Q: The most distinctive residue of this site is a tryptophan on a strand, with an aspartate just before it and another just after. It belongs to a gene transfer agent family protein from Devosia, and the binder is a minibinder of 85 residues.
Target sequence: MSRSGKTPPLDWADGTYEFALGWGELSELQDACNAGPFVVLARLASSQWRIEDVATTIRLGLIGSGVDPAKALKLIKTYVEARPQDLVVNASFARGILETSIVGAPEEPPGEPKRRRAKKASD
Starting binder: SQEEIEERKNSGLISLLKIFLFIKKKVDNMSKNHPLYDFLAQGKEEKKEFHINFTKDLIEILKKGKSKRSKEMLKFAKEVLKYLQ

Backbone model:
């Protein structure tokens, strides 16, 4: 039973990002939100989320996928904290990020998504 | 520009919808005896309502677009709504 906690690339904010919450990120999320990751997910899934559930999940998701922490913080300040009109949209992103990390990414064989057969038409 | 920001937001929402669809397919194909089934199915009706409303809101946003890309995204979102219902 293999599992990947990384999202596929998602258009978000000013670019395209992958998001992943590894053990360290999940531990930090738990501390920041004062709730275990399953509880945070339940809050995100039921519209009972706190704004820090949203911001922290996205920030740590960026960091877990390799984004520099300072850049991740700037992205949060610019595209989450400064845009309360987008908070519900960002809550949906946070939910998707956390759900992927806890449930596991698609097992669908990325290994075999057709490999873009058109690409291998070389000879 | 403000148009570029909105288009990127809409594209991001479509990508997120694909993640939700993927997870739904995973749960739908999972054995009810699977150790994670109860967790994944937790709040299933609330999740269904959320995804339906999310998709409906996205459809309304995309109806305002005039580009070919907006129309393609709209078609996809409508297909997803049928699947979710």
């Amino acid at each position: 039973m293999s599992r990947s906690g990384k999202t596929p690339p998602l258009d978000w904010a000013d670019g395209t990002y992958e998001f992943a919450l590894g053990w360290g990120e999940l531990s930090e999320l738990q501390d920041a939100c004062n709730a275990g990751p399953f509880v945070v997910l339940a809050r995100l899934a039921s519209s009972q989320w706190r704004i820090e559930d949203v911001a922290t999940t996205i920030r740590l998701g960026l960091i877990g996928s390799g984004v520099d922490p300072a850049k991740a913080l700037k992205l949060i300040k610019t595209y989450v904290e400064a845009r309360p009109q987008d908070l519900v949209v960002n809550a949906s992103f946070a939910r998707g990020i956390l759900e992927t990390s806890i449930v596991g990414a698609p097992e669908e064989p990325p290994g075999e998504p057709k490999r873009r057969r058109a690409k291998k038409a070389s000879d | 520009s403000q148009e570029e920001i909105e288009e990127r937001k809409n594209s991001g929402l479509i990508s997120l919808l694909k993640i939700f669809l993927f997870i739904k397919k995973k749960v739908d194909n999972m054995s009810k005896n699977h150790p994670l089934y109860d967790f994944l199915a937790q709040g299933k009706e609330e999740k269904k309502e959320f995804h339906i409303n999310f998709t409906k809101d996205l459809i309304e946003i995309l109806k305002k677009g005039k580009s070919k890309r907006s129309k393609e995204m709209l078609k996809f979102a409508k297909e997803v709504l049928k699947y979710l219902q």
What surrounds that tryptophan?

A: Target Trp12 lies between Asp11 and Asp14, close to helices that offer Val89, Ser92 and Phe93, then the charged pair Arg95 and Glu99. The binder lays its first helix along this surface, and its second helix reaches Phe38, Leu41 and Arg95. Every structure here is a model, and every effect on binding is a computed interface score, not a laboratory result.

Q: The first round changes helix 1 near its start: Arg8Asp. What happens?

A: The replacement is predicted to destabilize the complex, so the starting design stays the best so far. Arg8 lightly touches target Asp11, Ala13, Asp14 and Gly15, whereas Asp8 has no reliably modelled position. A likely reason is charge: a negative side chain is poorly suited to a patch holding two aspartates.

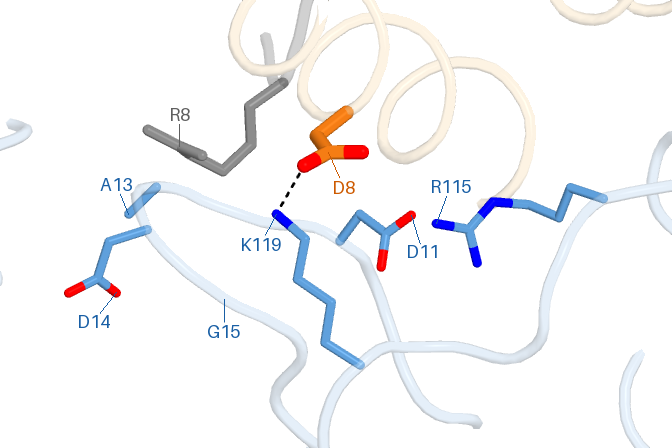
Arg8Asp beside target Asp11 and Asp14, with the old side chain gray, the new one orange and the target blue. The close-ups each come from a single predicted structure, whose polar contacts are dashed; only those that persist from model to model count as bonds in the text.

Q: Further along helix 1, what does Leu16His do?

A: The modelled interface deteriorates, and the replacement is dropped. Leu16 rests against target Ser92 and Phe93; His16 keeps Ser92 but loses Phe93, probably because it is more polar than leucine. The whole pose also shifts: binder Phe39 picks up target Ala42, while Phe50 leaves Arg95.

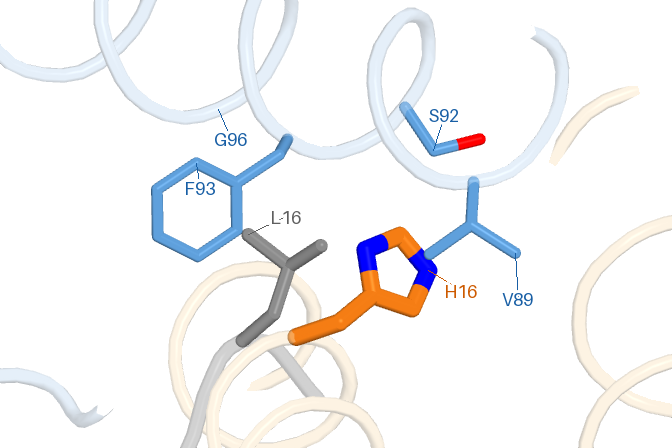
Leu16His near target Ser92 and Phe93.

Q: Two replacements on helix 2 come together next: Phe50Tyr and Thr55Ile. How do they fare?

A: Predicted affinity is lower, and neither is kept. Phe50 lies over target Arg95, a contact that can't be read with confidence once tyrosine is there. Thr55 has no lasting contact before the change, and Ile55 gains no dependable one. The round can't say which replacement does the harm.

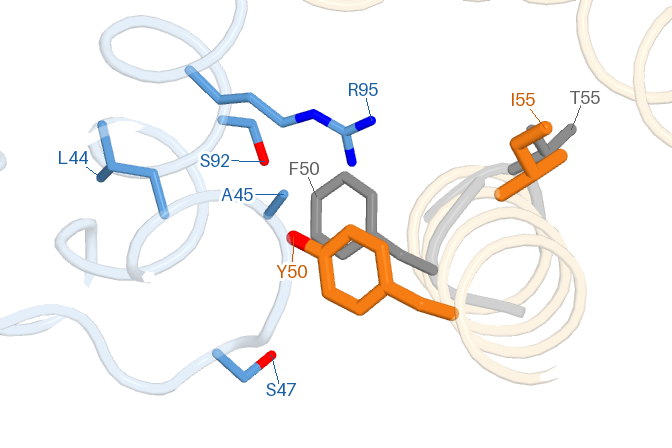
Phe50Tyr, from the paired round with Thr55Ile, near target Ser92 and Arg95.

Q: And Phe20Pro, in the middle of helix 1?

A: This one is predicted to destabilize the complex severely, and it is discarded. Phe20 only grazes target Ser92, Gly96 and Glu99, so lost contacts alone seem too small an explanation. Proline disfavors the interior of a helix, so the damage may come from disturbing helix 1 itself.

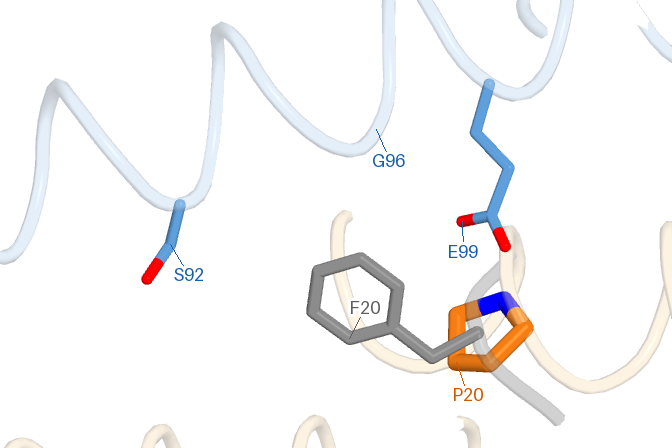
Phe20Pro near target Ser92, Gly96 and Glu99.

Q: Does Leu13Phe, also on helix 1, matter?

A: Hardly: predicted affinity is about unchanged, and leucine stays. Both side chains lean on target Val89, which suggests that this spot accepts either greasy shape.

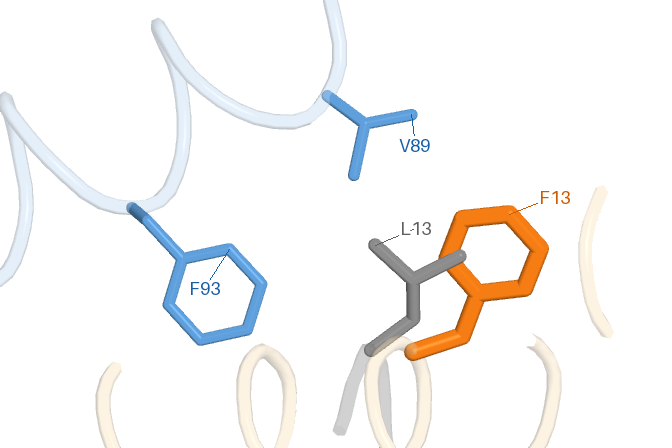
Leu13Phe against target Val89 and Phe93.

Q: On helix 2, what about Lys47Arg?

A: The modelled interface improves, and Arg47 is carried forward. Lys47 has only slight contact with target Arg95 and Glu99; Arg47 forms a salt bridge with Glu99, despite sitting near the like-charged Arg95. Neighboring binder Glu46 now pairs with Arg95. These opposite-charge pairings plausibly outweigh the loss of Phe22's contacts with target Ala105 and Pro106.

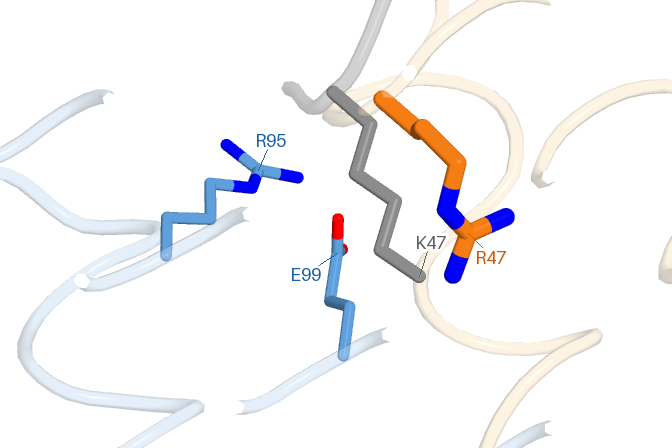
Lys47Arg between target Arg95 and Glu99.

Q: Next, Arg8Gln on helix 1 is paired with Phe54Trp on helix 2. What is the result?

A: Predicted affinity is lower, so both are left out. Gln8 touches target Asp11 and hydrogen-bonds to the backbone of Gly15, but it gives up the positive charge facing the aspartates, a possible cause. Trp54 stays on target Ser92, as Phe54 did. Contacts from Phe20 to Ser92 and from Glu46 to Arg95 also vanish, and the two replacements can't be separated.

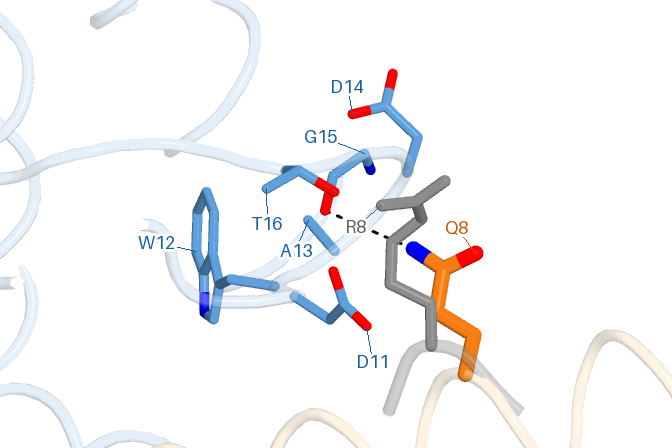
Arg8Gln, from the paired round with Phe54Trp, near target Asp11, Asp14 and Gly15.

Q: Lys26Asp, near the end of helix 1?

A: It is predicted to destabilize the complex, and lysine stays. Lys26 lies along target Val103; Asp26 leaves it for a salt bridge with target Arg3. The new pairing doesn't compensate, perhaps because the shorter side chain can't cover the valine. The salt bridges of binder Glu46 and Arg47 disappear too.

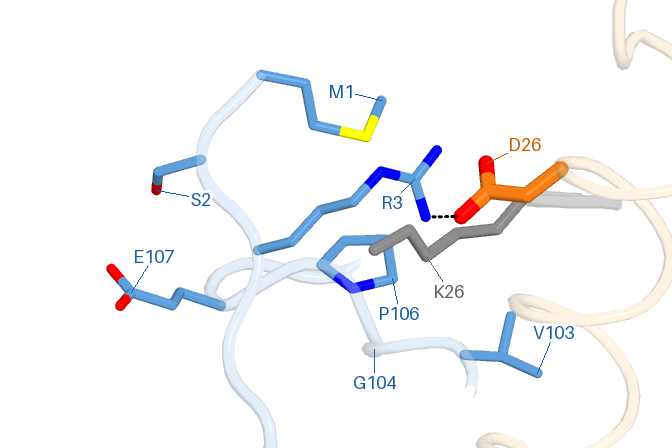
Lys26Asp near target Arg3 and Val103.

Q: Gly12Met, on helix 1?

A: The modelled interface improves, and Met12 joins the best design so far. Gly12 makes only faint contact with target Asp11 and Phe93, while Met12 settles on target Trp12 and Phe93. A greasy side chain covering two aromatic ones is a reasonable explanation. Binder Arg8 also gains a hydrogen bond to the backbone of Trp12, though Ile19 and Phe20 each lose a contact.

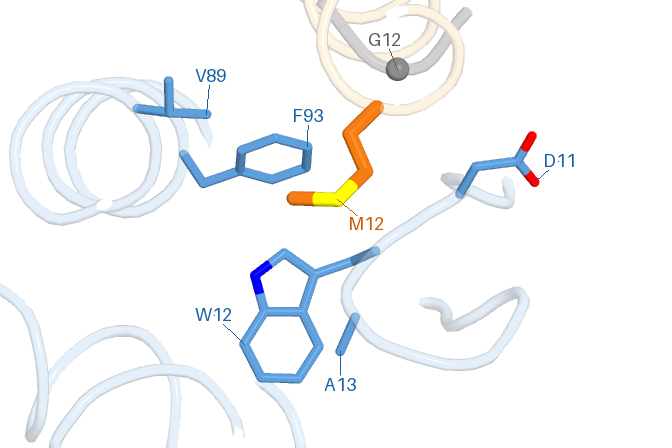
Gly12Met against target Trp12 and Phe93.

Q: What follows from Ile23Lys on helix 1 together with Asn33Phe in the loop?

A: The modelled interface deteriorates badly, and neither is kept. Ile23 sits against target Glu99. Lysine could in principle pair with that glutamate, yet the model finds no trustworthy position for it, nor for Phe33, whose predecessor has no lasting contact. The contacts don't show which replacement is to blame.

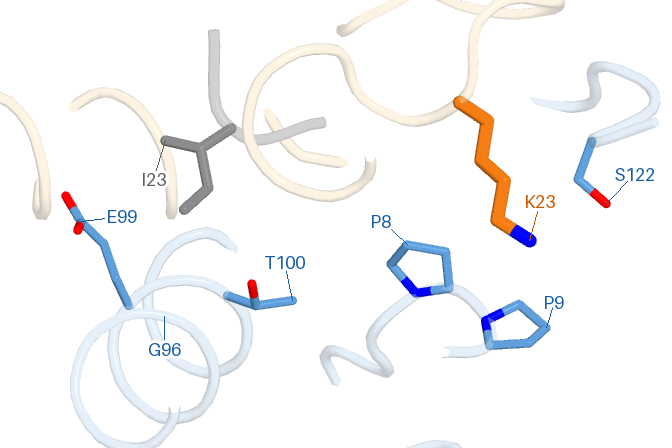
Ile23Lys, from the paired round with Asn33Phe, laid onto the earlier design's pose near target Gly96 and Glu99.

Q: Position 16 returns, now as Leu16Ala. Does it hold?

A: No, predicted affinity is much lower, and leucine remains. Leu16 covers target Ser92 and Phe93, and Ala16 has no dependable contact with either. Alanine is probably too small to fill the space.

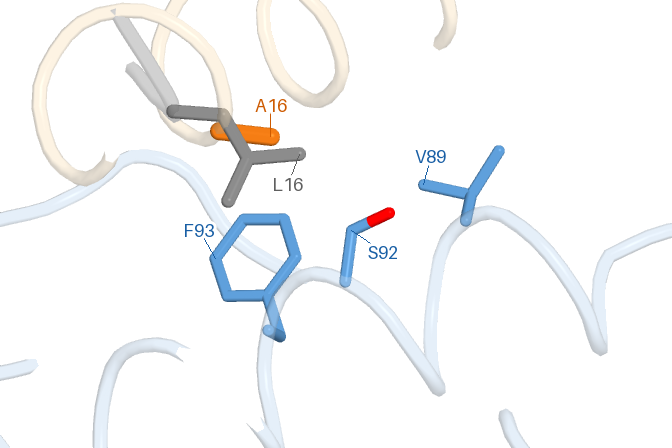
Leu16Ala near target Ser92 and Phe93.

Q: Ile19Leu on helix 1 changes only the branching. Is that enough to matter?

A: It is: the replacement is predicted to stabilize the complex, and Leu19 is carried forward. Both side chains meet target Leu10 and Gly96, but Leu19 also reaches Thr7. Its different shape may simply fit better. Nearby, Ile23 gains Gly96 as Phe22 loses Thr100.

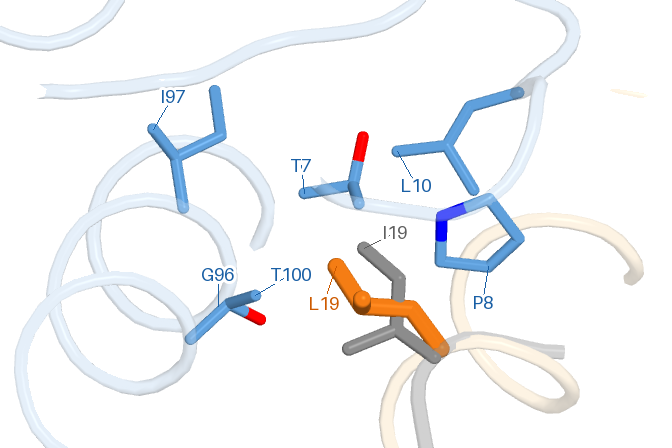
Ile19Leu near target Thr7, Leu10 and Gly96.

Q: Phe22Val on helix 1 and Leu36Ala in the loop both shrink a side chain. What do they do together?

A: Predicted affinity is higher, and both enter the best design so far. Their own contacts don't explain it: Val22 loses target Pro8, and Ala36 keeps Phe38 but gives up Ile102. Elsewhere Met12 gains Asp11, Leu19 gains Pro8 and Phe20 regains Ser92, so the smaller side chains may let neighbors settle closer. Which replacement helps remains open.

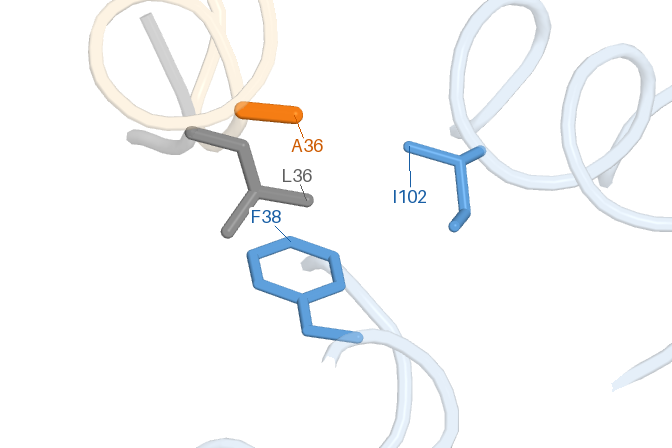
Leu36Ala, from the paired round with Phe22Val, near target Phe38 and Ile102.

Q: With those neighbors changed, how does Leu16Ala do now?

A: The complex is again predicted to be strongly destabilized, and Leu16 stays. Ala16 keeps only a trace of contact with target Phe93, and Met12 loses Phe93 as well. Small size is once more the likely problem.

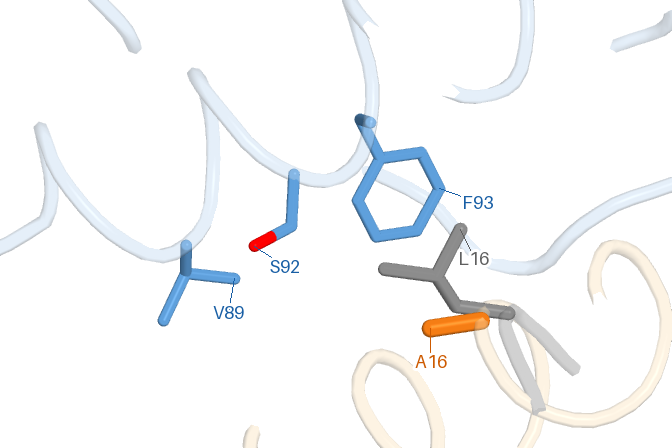
Leu16Ala in the updated design, near target Ser92 and Phe93.

Q: Ser15His, one position earlier?

A: The modelled interface is essentially level, so serine stays. His15 keeps the contact with target Leu10 and the hydrogen bond to the backbone of Asp11, and also touches Asp11's side. Arg8 gains a salt bridge with Asp11, while Pro35 loses Glu107.

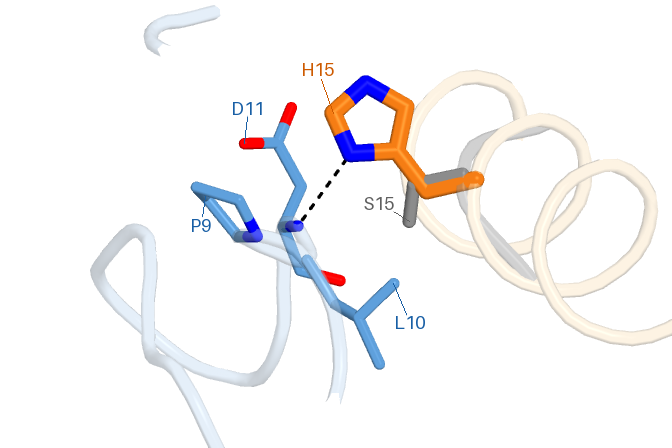
Ser15His near target Leu10 and Asp11.

Q: Ile5Glu, near the start of helix 1?

A: Predicted affinity barely moves, and isoleucine is retained. Ile5 has no lasting contact, while Glu5 forms a salt bridge with target Arg83. That pairing may lie too far out to add much.

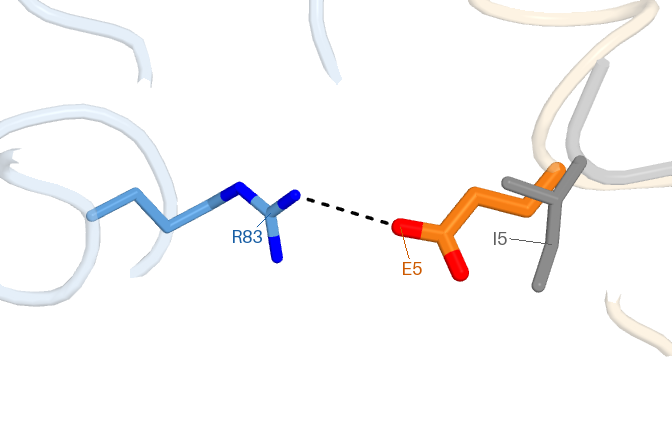
Ile5Glu near target Arg83.

Q: Lys26Arg, which keeps the positive charge?

A: There is no real change, and lysine stays. Arg26 holds on to target Val103 and adds Pro106 and a hydrogen bond to the backbone of Ala105. Binder Phe20, Met30 and Pro35 each lose a contact, which may cancel the gain.

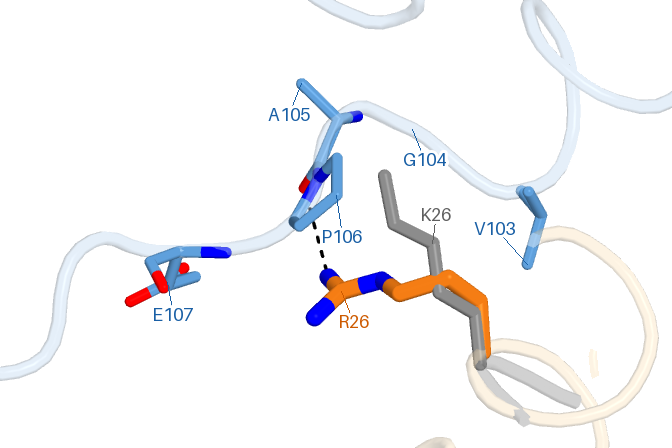
Lys26Arg near target Val103, Ala105 and Pro106.

Q: And Ser11Tyr, on helix 1?

A: The complex is predicted to be about as stable as before, and serine stays. Ser11 hydrogen-bonds to target Asp11; Tyr11 rests against it instead. Arg8 gains a salt bridge with Asp11, but Pro35 loses Glu107, so the contacts show no clear advantage.

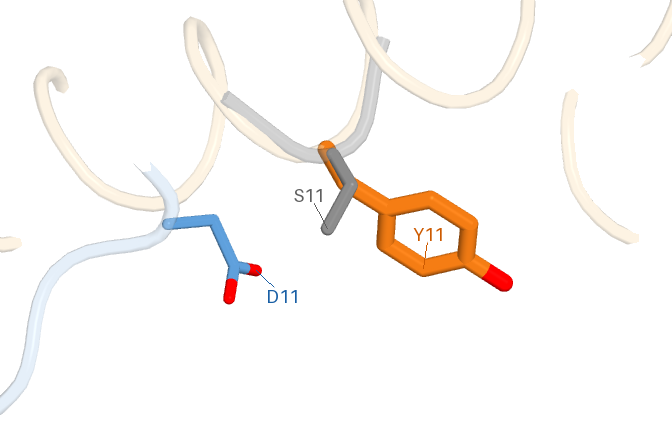
Ser11Tyr beside target Asp11.

Q: Which design finishes as the best?

A: The one carrying Lys47Arg, Gly12Met, Ile19Leu, Phe22Val and Leu36Ala. Its modelled interface is confident, and its predicted affinity is far higher than the starting design's.
Final binder: SQEEIEERKNSMLISLLKLFLVIKKKVDNMSKNHPAYDFLAQGKEERKEFHINFTKDLIEILKKGKSKRSKEMLKFAKEVLKYLQ

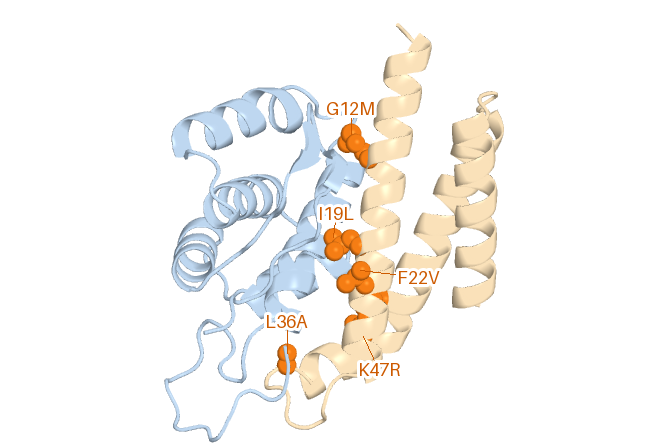
The whole final complex, target pale blue and binder pale orange, with the side chains that differ from the start as orange spheres.

Q: So what does this target want from a binder?

A: The predictions favor a greasy stripe along helix 1. Leu16 is its firmest point: histidine weakens it and alanine does so badly, in two backgrounds. Met12 suits target Trp12 and Phe93, and Leu19 is favored over isoleucine beside Leu10 and Gly96. Position 13 accepts leucine or phenylalanine on Val89.

Around that stripe, charge should complement the target. Position 8 faces aspartates and appears to want arginine; aspartate does worse, as does glutamine, though only tested alongside Phe54Trp. Position 26 favors a long, basic side chain over Val103, and on helix 2, Glu46 and Arg47 suit the area around Arg95 and Glu99. Positions 5, 11 and 15 look tolerant.

The clearest things to avoid are proline at position 20 and a small or polar side chain at position 16. Smaller side chains at 22 and 36 help as a pair, while the losses involving Phe50 with Thr55, and Ile23 with Asn33, remain unassigned until each replacement is tried alone.